Q: The target is a bacterial phage ABA sandwich domain-containing protein: MQEKIKVLYDEWQRGGGLRTRDRLVATALGGEVVEAGGAPRVRWHHEGLVPEEELPTYTTNLNDAARAMDQAWEGVEEAAPVRILCQRDPNHPRQRGDCLVEWWPDEENHVATPRFASEAEGRAFAAFAFARLKRQA

The starting minibinder is: SLREAFRRLRERAAKVIREFEDDPDRLEYFTWFSARYRAPDGRWYRLSVTVEAWRDERGYTYTLEEYRVRRIGASE

The predicted pose of the binder on its target:
Amino acid sequence: MQEKIKVLYDEWQRGGGLRTRDRLVATALGGEVVEAGGAPRVRWHHEGLVPEEELPTYTTNLNDAARAMDQAWEGVEEAAPVRILCQRDPNHPRQRGDCLVEWWPDEENHVATPRFASEAEGRAFAAFAFARLKRQA
Amino acid sequence: SLREAFRRLRERAAKVIREFEDDPDRLEYFTWFSARYRAPDGRWYRLSVTVEAWRDERGYTYTLEEYRVRRIGASE
């Protein structure tokens, strides 16, 4: 695993809860998370408009996670593949879902996430990590 | 929209993965879904999702390979 991915994974693991990780995703994507006494919400600042929604459940909802990935990869014109690999045994109690996400920044580099319990969390982490790495460039 | 086109490909992929999961006698599966669309600005985009699934001694595994946005014709 790349050193930068390990650092981001350590950040992802701090704080412990899936909703904290949902906040990390929203923030990495450019959202402003607000805690107005109730359920957390996200404001998206776009050219004088500030649409607001309830903080998506990126880590547990597959549609939200896939949308986060699309958002993180927005503006990437090169057709480098993104690969999601999951090992699942829903009828076998000794196996857990082991899901990871991979991508290739260029021919010389391969990035793989750690394994997560679900495809949604794997996608959510990938969106978080890609968005953060894109800003560092 | 580009996101909706890709969402539709993912829905087709999810369906075939579920069908594979529900058929324990099937040991492997491979398929590919693709779509092309022209954005309002005239740019062409190609999206694809490749699905592979298999069973072995550990259970079953699936992979999705997603090819995101490509500007067809921009380099021609």
């Amino acid at each position: 695993m790349q050193e930068k991915i390990k650092v981001l994974y350590d950040e992802w693991q701090r704080g412990g809860g899936l909703r904290t990780r949902d906040r990390l995703v929203a923030t990495a994507l450019g959202g402003e998370v607000v805690e107005a006494g109730g359920a957390p919400r996200v404001r998206w600042h776009h050219e004088g408009l500030v649409p607001e929604e309830e903080l998506p459940t990126y880590t547990t909802n597959l549609n939200d996670a896939a949308r986060a990935m699309d958002q993180a990869w927005e503006g990437v014109e090169e057709a480098a593949p993104v690969r999601i690999l999951c090992q699942r045994d829903p009828n076998h109690p000794r196996q857990r879902g082991d899901c990871l996400v991979e991508w290739w920044p260029d021919e010389e580099n391969h990035v793989a996430t750690p394994r997560f319990a679900s495809e949604a969390e794997g996608r959510a982490f990938a969106a978080f990590a890609f968005a953060r790495l894109k800003r560092q460039a | 929209s580009l996101r909706e086109a890709f969402r539709r490909l993912r829905e087709r992929a999810a369906k075939v993965i579920r069908e594979f999961e529900d058929d324990p006698d099937r040991l492997e599966y491979f398929t590919w879904f693709s779509a092309r669309y022209r954005a309002p600005d005239g740019r062409w985009y190609r999206l694809s999702v490749t699905v592979e699934a298999w069973r072995d001694e550990r259970g079953y595994t699936y992979t999705l390979e997603e090819y995101r946005v490509r500007r067809i014709g921009a380099s021609e």

A: All structures and binding outcomes here are computed from predicted interfaces, not measured.

Q: What happens with the binder swaps P40E, in a loop, and Y62R, in strand 3?

A: Predicted binding is about the same, so neither is kept. Position 40 has no steady target contact either way. Y62 pairs backbones with target C86, rests against C86 and R88, and hydrogen-bonds to E119. In a shifted pose, R62 instead hydrogen-bonds to target Q87 and nears the like-charged R115. New contacts from binder helix 1 may offset the losses.

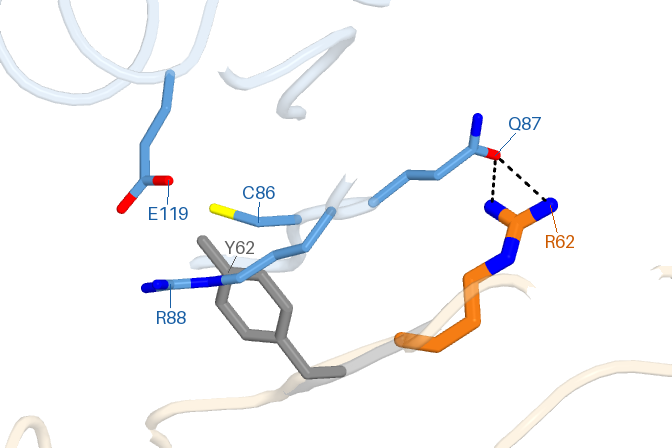
Y62R near target C86, Q87, R88 and E119, with the old side chain gray, the new one orange and target residues blue. These views use one predicted model apiece and draw its polar contacts as dashes; only those that persist from model to model count as bonds in the text.

Q: And T63D with R70P, both in strand 3?

A: The design performs on a par with the start in silico and is set aside. D63 keeps threonine's contacts with target R83 and L85 and adds a salt bridge to R83, while P70 sits closer against target E77. Binder E21 loses its salt bridge to target R88, however, perhaps cancelling the gain.

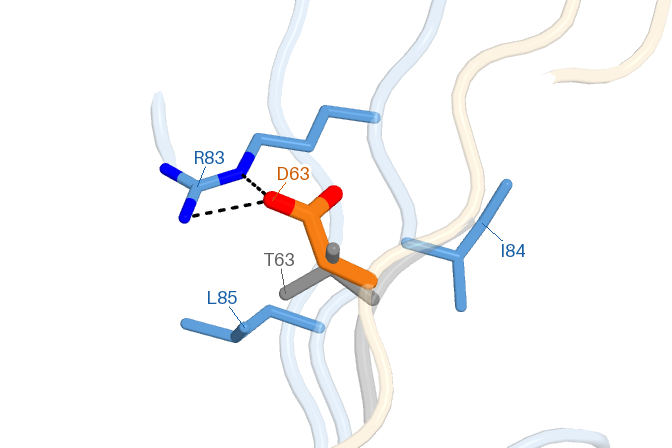
T63D beside target R83, I84 and L85.

Q: What about W32T in strand 1 with Y60F in strand 3?

A: This pair is predicted to strengthen binding and becomes the best design so far. Position 32 makes no steady target contact before or after. F60 keeps the backbone hydrogen bond to target R88 but loses tyrosine's packing against R88 and P90. The contacts don't explain the gain, and neither swap can be credited alone.

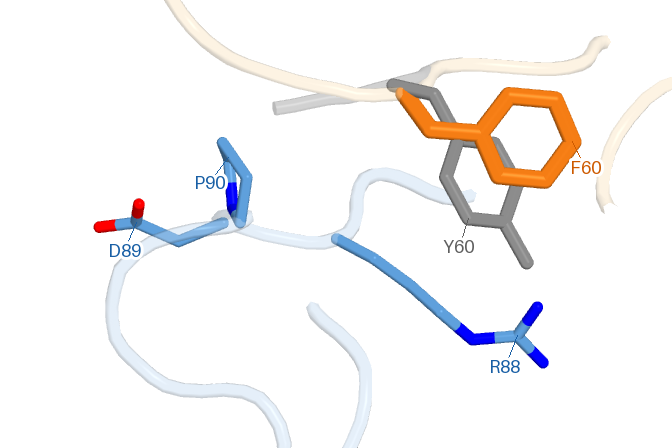
Y60F beside target R88, D89 and P90.

Q: On that design, what do L64F and E66D in strand 3 do?

A: They underperform by a wide margin in silico and are dropped. F64, like leucine, pairs backbones with target I84 and lies against it. D66 retains the backbone bond to target V82 and the salt bridge to R123, but loses glutamate's contact with I84. Binder Y67 also leaves target P81 for M69 and D70.

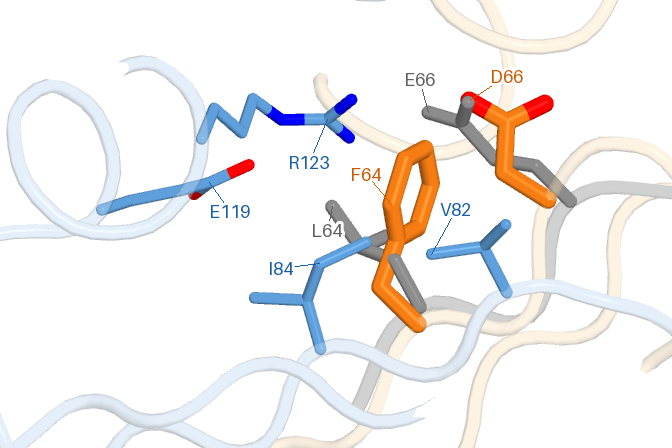
L64F and E66D with target V82, I84, E119 and R123.

Q: How does E66D fare alone?

A: It is predicted to weaken binding, though less than the pair, and is not kept. Again the bridge to target R123 survives while the I84 contact goes. Aspartate is a methylene shorter, so glutamate's length probably matters as well as its charge. The comparison suggests L64F adds a cost of its own.

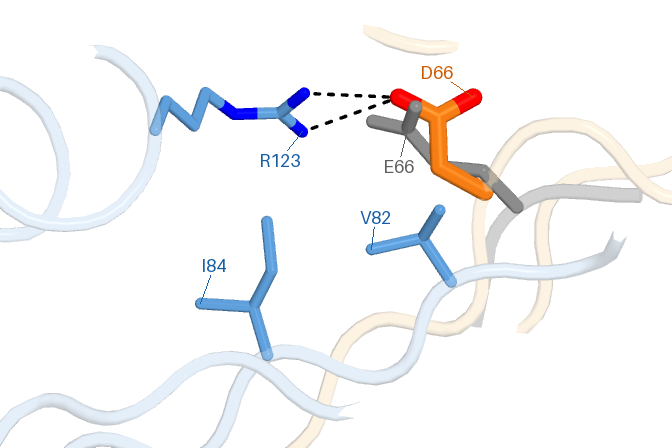
E66D beside target V82, I84 and R123.

Q: And L64F together with R70Y?

A: This underperforms the best design so far in silico, so both are discarded. F64 holds on to target I84 and also reaches E119. At binder position 70, arginine's salt bridge to target E77 gives way to tyrosine resting on A79. Either the lost charge pair or the bulky ring at 64 could be responsible.

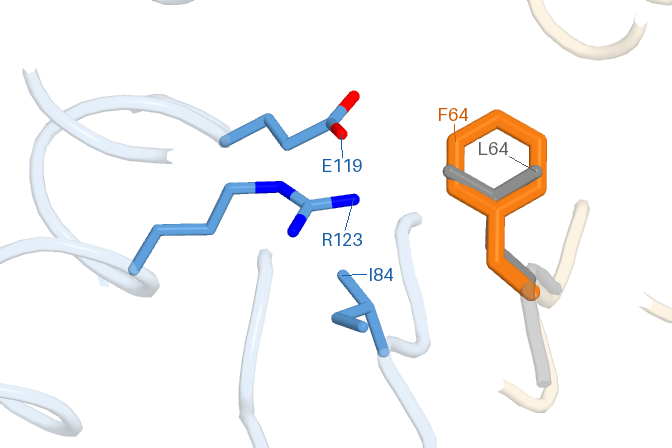
L64F beside target I84, E119 and R123.

Q: What does Y62P do in strand 3?

A: Predicted binding weakens sharply, and tyrosine stays. No reliable pose emerges for the variant. Y62 pairs backbones with target C86 and hydrogen-bonds to E119. Proline has no backbone NH to donate and fits poorly within a strand, so it probably disrupts the pairing between the two proteins.

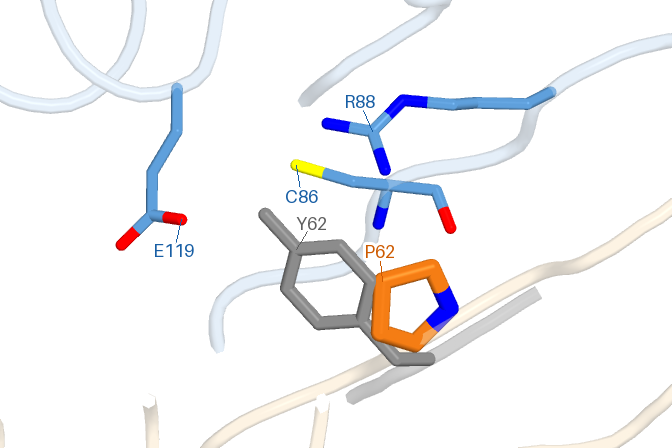
Y62P laid onto the earlier design's pose, with target C86, R88 and E119.

Q: What about L64H and E65L, neighbors in that strand?

A: The design underperforms heavily in silico and is abandoned. L64 sits against target I84 and E65 against P81, but the variant's placement is too uncertain to give new contacts. A polar ring may suit the greasy I84 poorly, though the two effects cannot be separated.

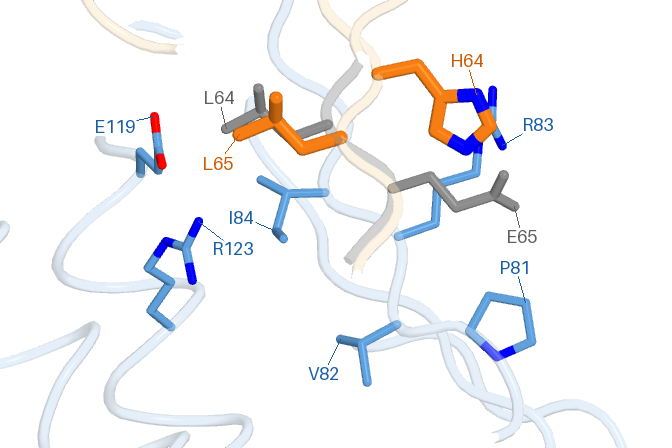
L64H and E65L laid onto the earlier design's pose, with target P81, V82, R83, I84, E119 and R123.

Q: How do R58P, in a loop, and R68G, in strand 3, turn out?

A: They are predicted to weaken binding and go no further. R58 hydrogen-bonds to target Q87, whereas proline only grazes P90. R68 brushes target W73, E74, V76 and A79, and glycine just A79. The lost hydrogen bond may matter, as may glycine's flexibility in a strand.

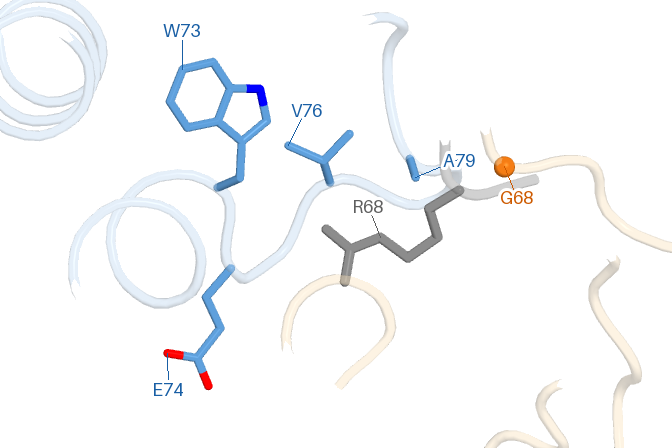
R68G near target W73, E74, V76 and A79.

Q: And asparagine at both ends of strand 3, F60N and R70N?

A: The pair badly underperforms in silico and is left behind. N60 loses the backbone bond to target R88, and N70 forfeits arginine's salt bridge to target E77. The pose moves, and binder Y62 separates from target C86. Loosening both ends together plausibly unseats the strand.

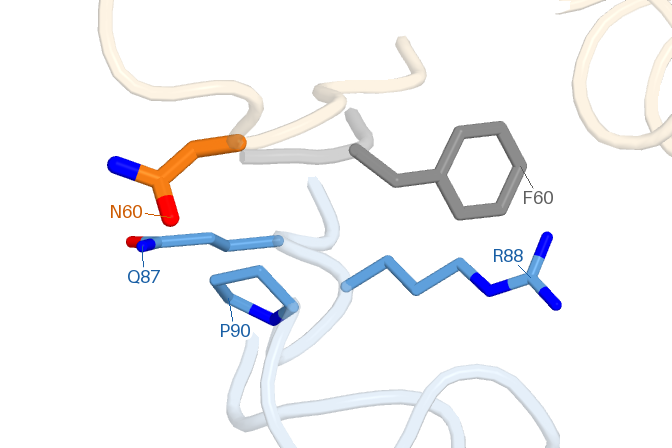
F60N near target Q87, R88 and P90.

Q: What comes of L64F with E66Q?

A: Binding is predicted to weaken greatly, so neither is retained. With no dependable pose, the new contacts are unknown. Glutamine has glutamate's length but lacks the charge for a salt bridge to target R123. That may compound any cost of the larger ring beside target I84.

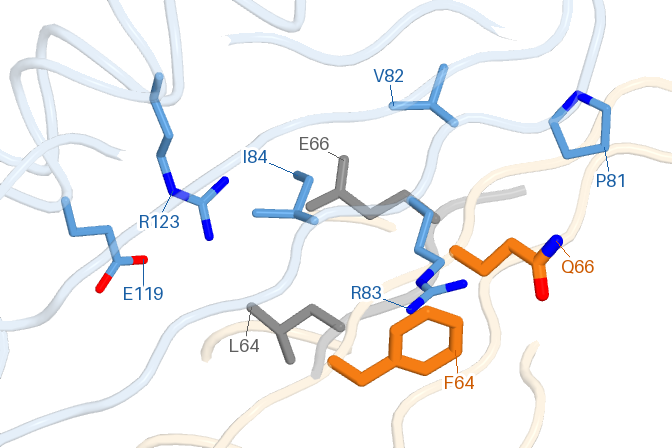
E66Q and L64F with target P81, V82, R83, I84, E119 and R123.

Q: What about E21R, in helix 1, with R58Y?

A: This design underperforms in silico and is not adopted. E21 forms a salt bridge with target R88, whereas R21, sharing that residue's charge, finds no stable contact. Y58 gives up arginine's hydrogen bond to target Q87 for only glancing contact. Either loss could account for the result.

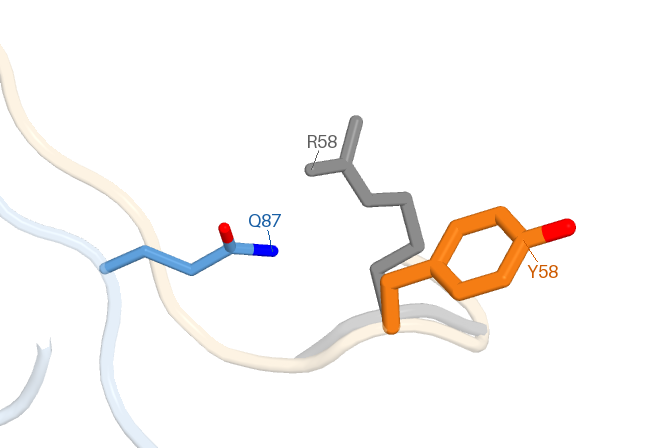
R58Y near target Q87.

Q: And R3S in helix 1 with V69L in strand 3?

A: Together they are predicted to strengthen binding, making this the best design so far. R3 lies against target R67, positive beside positive. Serine removes that pairing and hydrogen-bonds to target D70. Position 69 has no steady target contact with either side chain. Relief of repulsion is a plausible reason, although V69L may contribute indirectly.

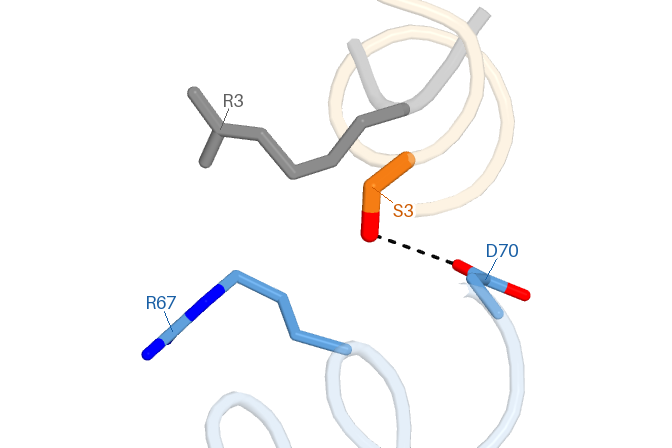
R3S beside target R67 and D70.

Q: From there, what does E66S do?

A: It is predicted to weaken binding severely, and glutamate remains. Serine keeps the backbone bond to target V82 but loses both the R123 salt bridge and the I84 packing. Binder L64 also stops resting on I84. Taken with E66D, this suggests the pose needs both reach and negative charge here.

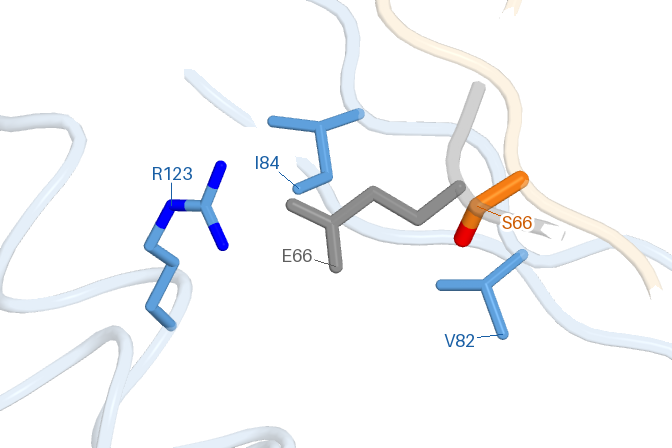
E66S beside target V82, I84 and R123.

Q: How about S3L with Y62M?

A: In silico they underperform by a large margin, so both are dropped. L3 touches target D70 but cannot make serine's hydrogen bond. M62 loses tyrosine's bonds to target C86 and E119 and settles against Q87. The pose shifts, with binder T61 replacing F60 as the backbone partner of target R88. The lost polar contacts may explain the decline.

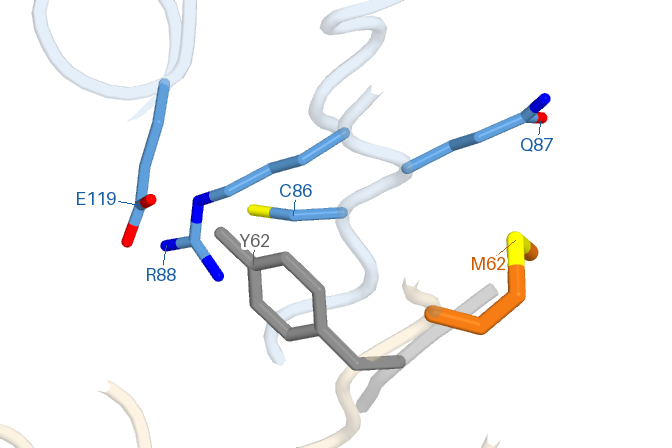
Y62M near target C86, Q87, R88 and E119.

Q: What happens with L64S?

A: It outperforms the best design so far in silico and takes its place. Leucine's backbone bond and packing with target I84 give way to a serine hydrogen bond with R83. The strand slides by one residue: binder T61, T63, E65 and Y67 now pair with target R88, C86, I84 and V82. Binder L2 also gains contact with target W73 and V76. The benefit probably comes from this whole arrangement, since the previous design shifts at R88 too and fares poorly.

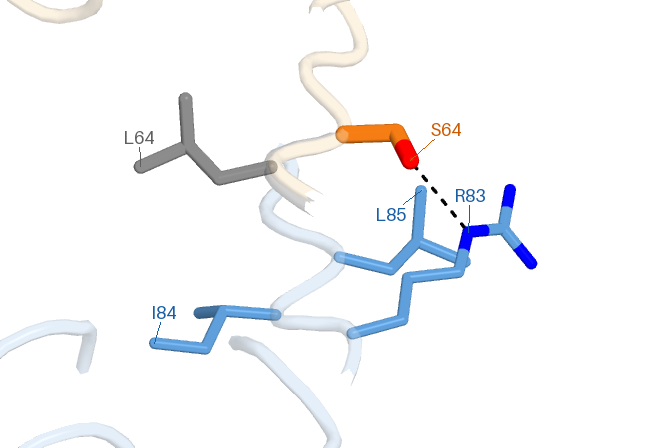
L64S with target R83, I84 and L85, the old binder laid onto the new pose.

Q: In that pose, what does F60Y do?

A: Predicted binding is essentially unchanged, and phenylalanine stays. Both rings lie against target Q87 and D89. Tyrosine also reaches P90, while binder E21 loses its packing on target R88. The extra hydroxyl seems to offer no net benefit.

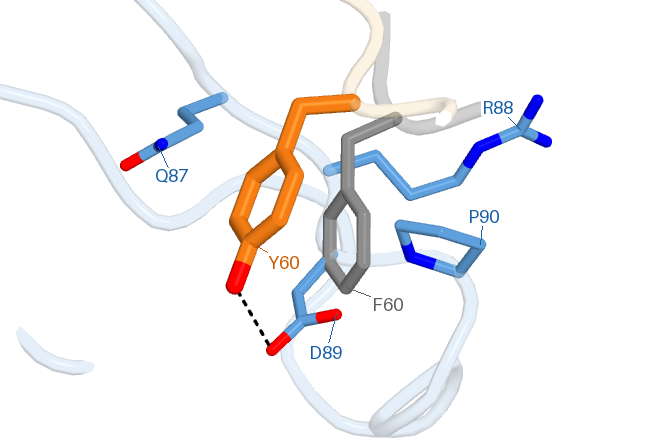
F60Y beside target Q87, R88, D89 and P90.

Q: And E21D?

A: It performs about equally in silico and is not carried forward. Aspartate preserves the salt bridge to target R88, though not glutamate's packing against it. Charge appears to matter more than length here.

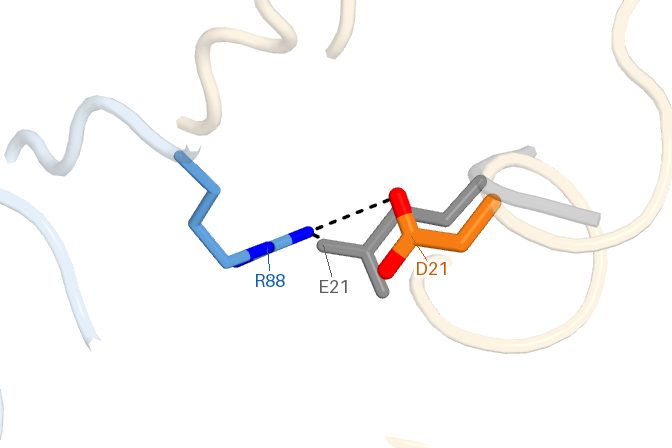
E21D beside target R88.

Q: What about T61A in strand 3?

A: It is predicted neither to strengthen nor to weaken binding appreciably, so threonine remains. Both residues bond to target R88 through the backbone, which probably explains why trimming the side chain matters little.

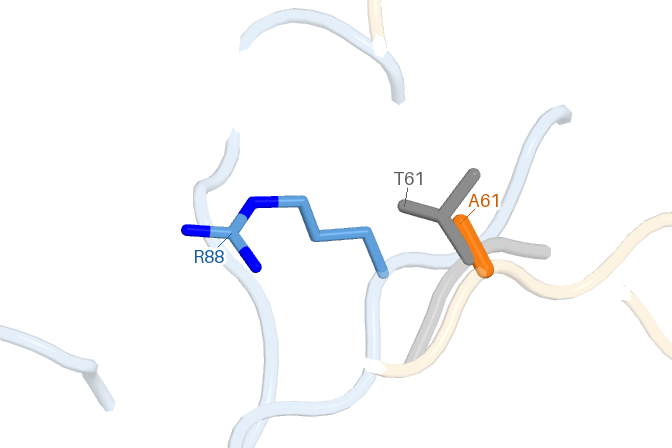
T61A beside target R88.

Q: Which design is best overall, and what does this target want from a binder?

A: The design carrying R3S, W32T, Y60F, L64S and V69L far outperforms the start in silico, with a confidently predicted interface: SLSEAFRRLRERAAKVIREFEDDPDRLEYFTTFSARYRAPDGRWYRLSVTVEAWRDERGFTYTSEEYRLRRIGASE

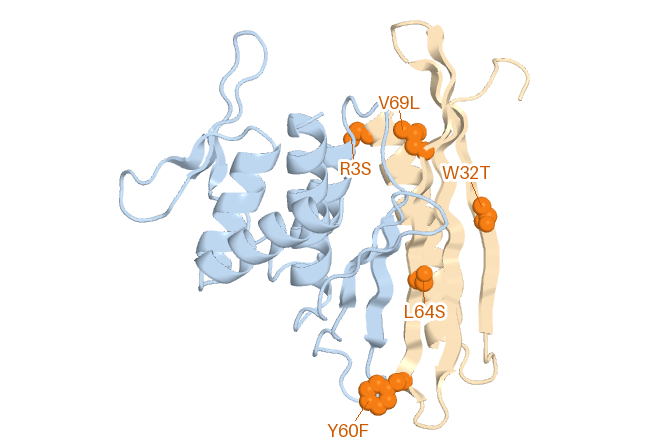
The final complex, with the target pale blue, the binder pale orange and side chains that differ from the start as orange spheres.

The predictions favor a binder strand paired along target V82 to R88, in the final pose through the backbones of binder positions 61, 63, 65 and 67. Between these, binder Y62 and S64 hydrogen-bond to target Q87 and R83, while an aromatic ring at 60 covers Q87 and D89.

They also favor complementary charges: an acid at binder 21 for target R88, arginine at 10 for target D70, and a glutamate reaching target R123, supplied by binder E66 before the slide and E65 after it. Hydrophobic binder residues L2, F6, L47 and L69 gather around target W73, with a small polar serine at 3 near target D70. Several of these contacts are modelled without being tested by a swap.

The predictions argue against proline in the middle of the pairing strand, shortening or neutralizing the glutamate that meets target R123, and, less certainly, bulky rings at binder 64 or positive charges facing target R67 and R88. Most of those warnings come from the earlier pose, so check which way each side chain faces whenever the strand moves.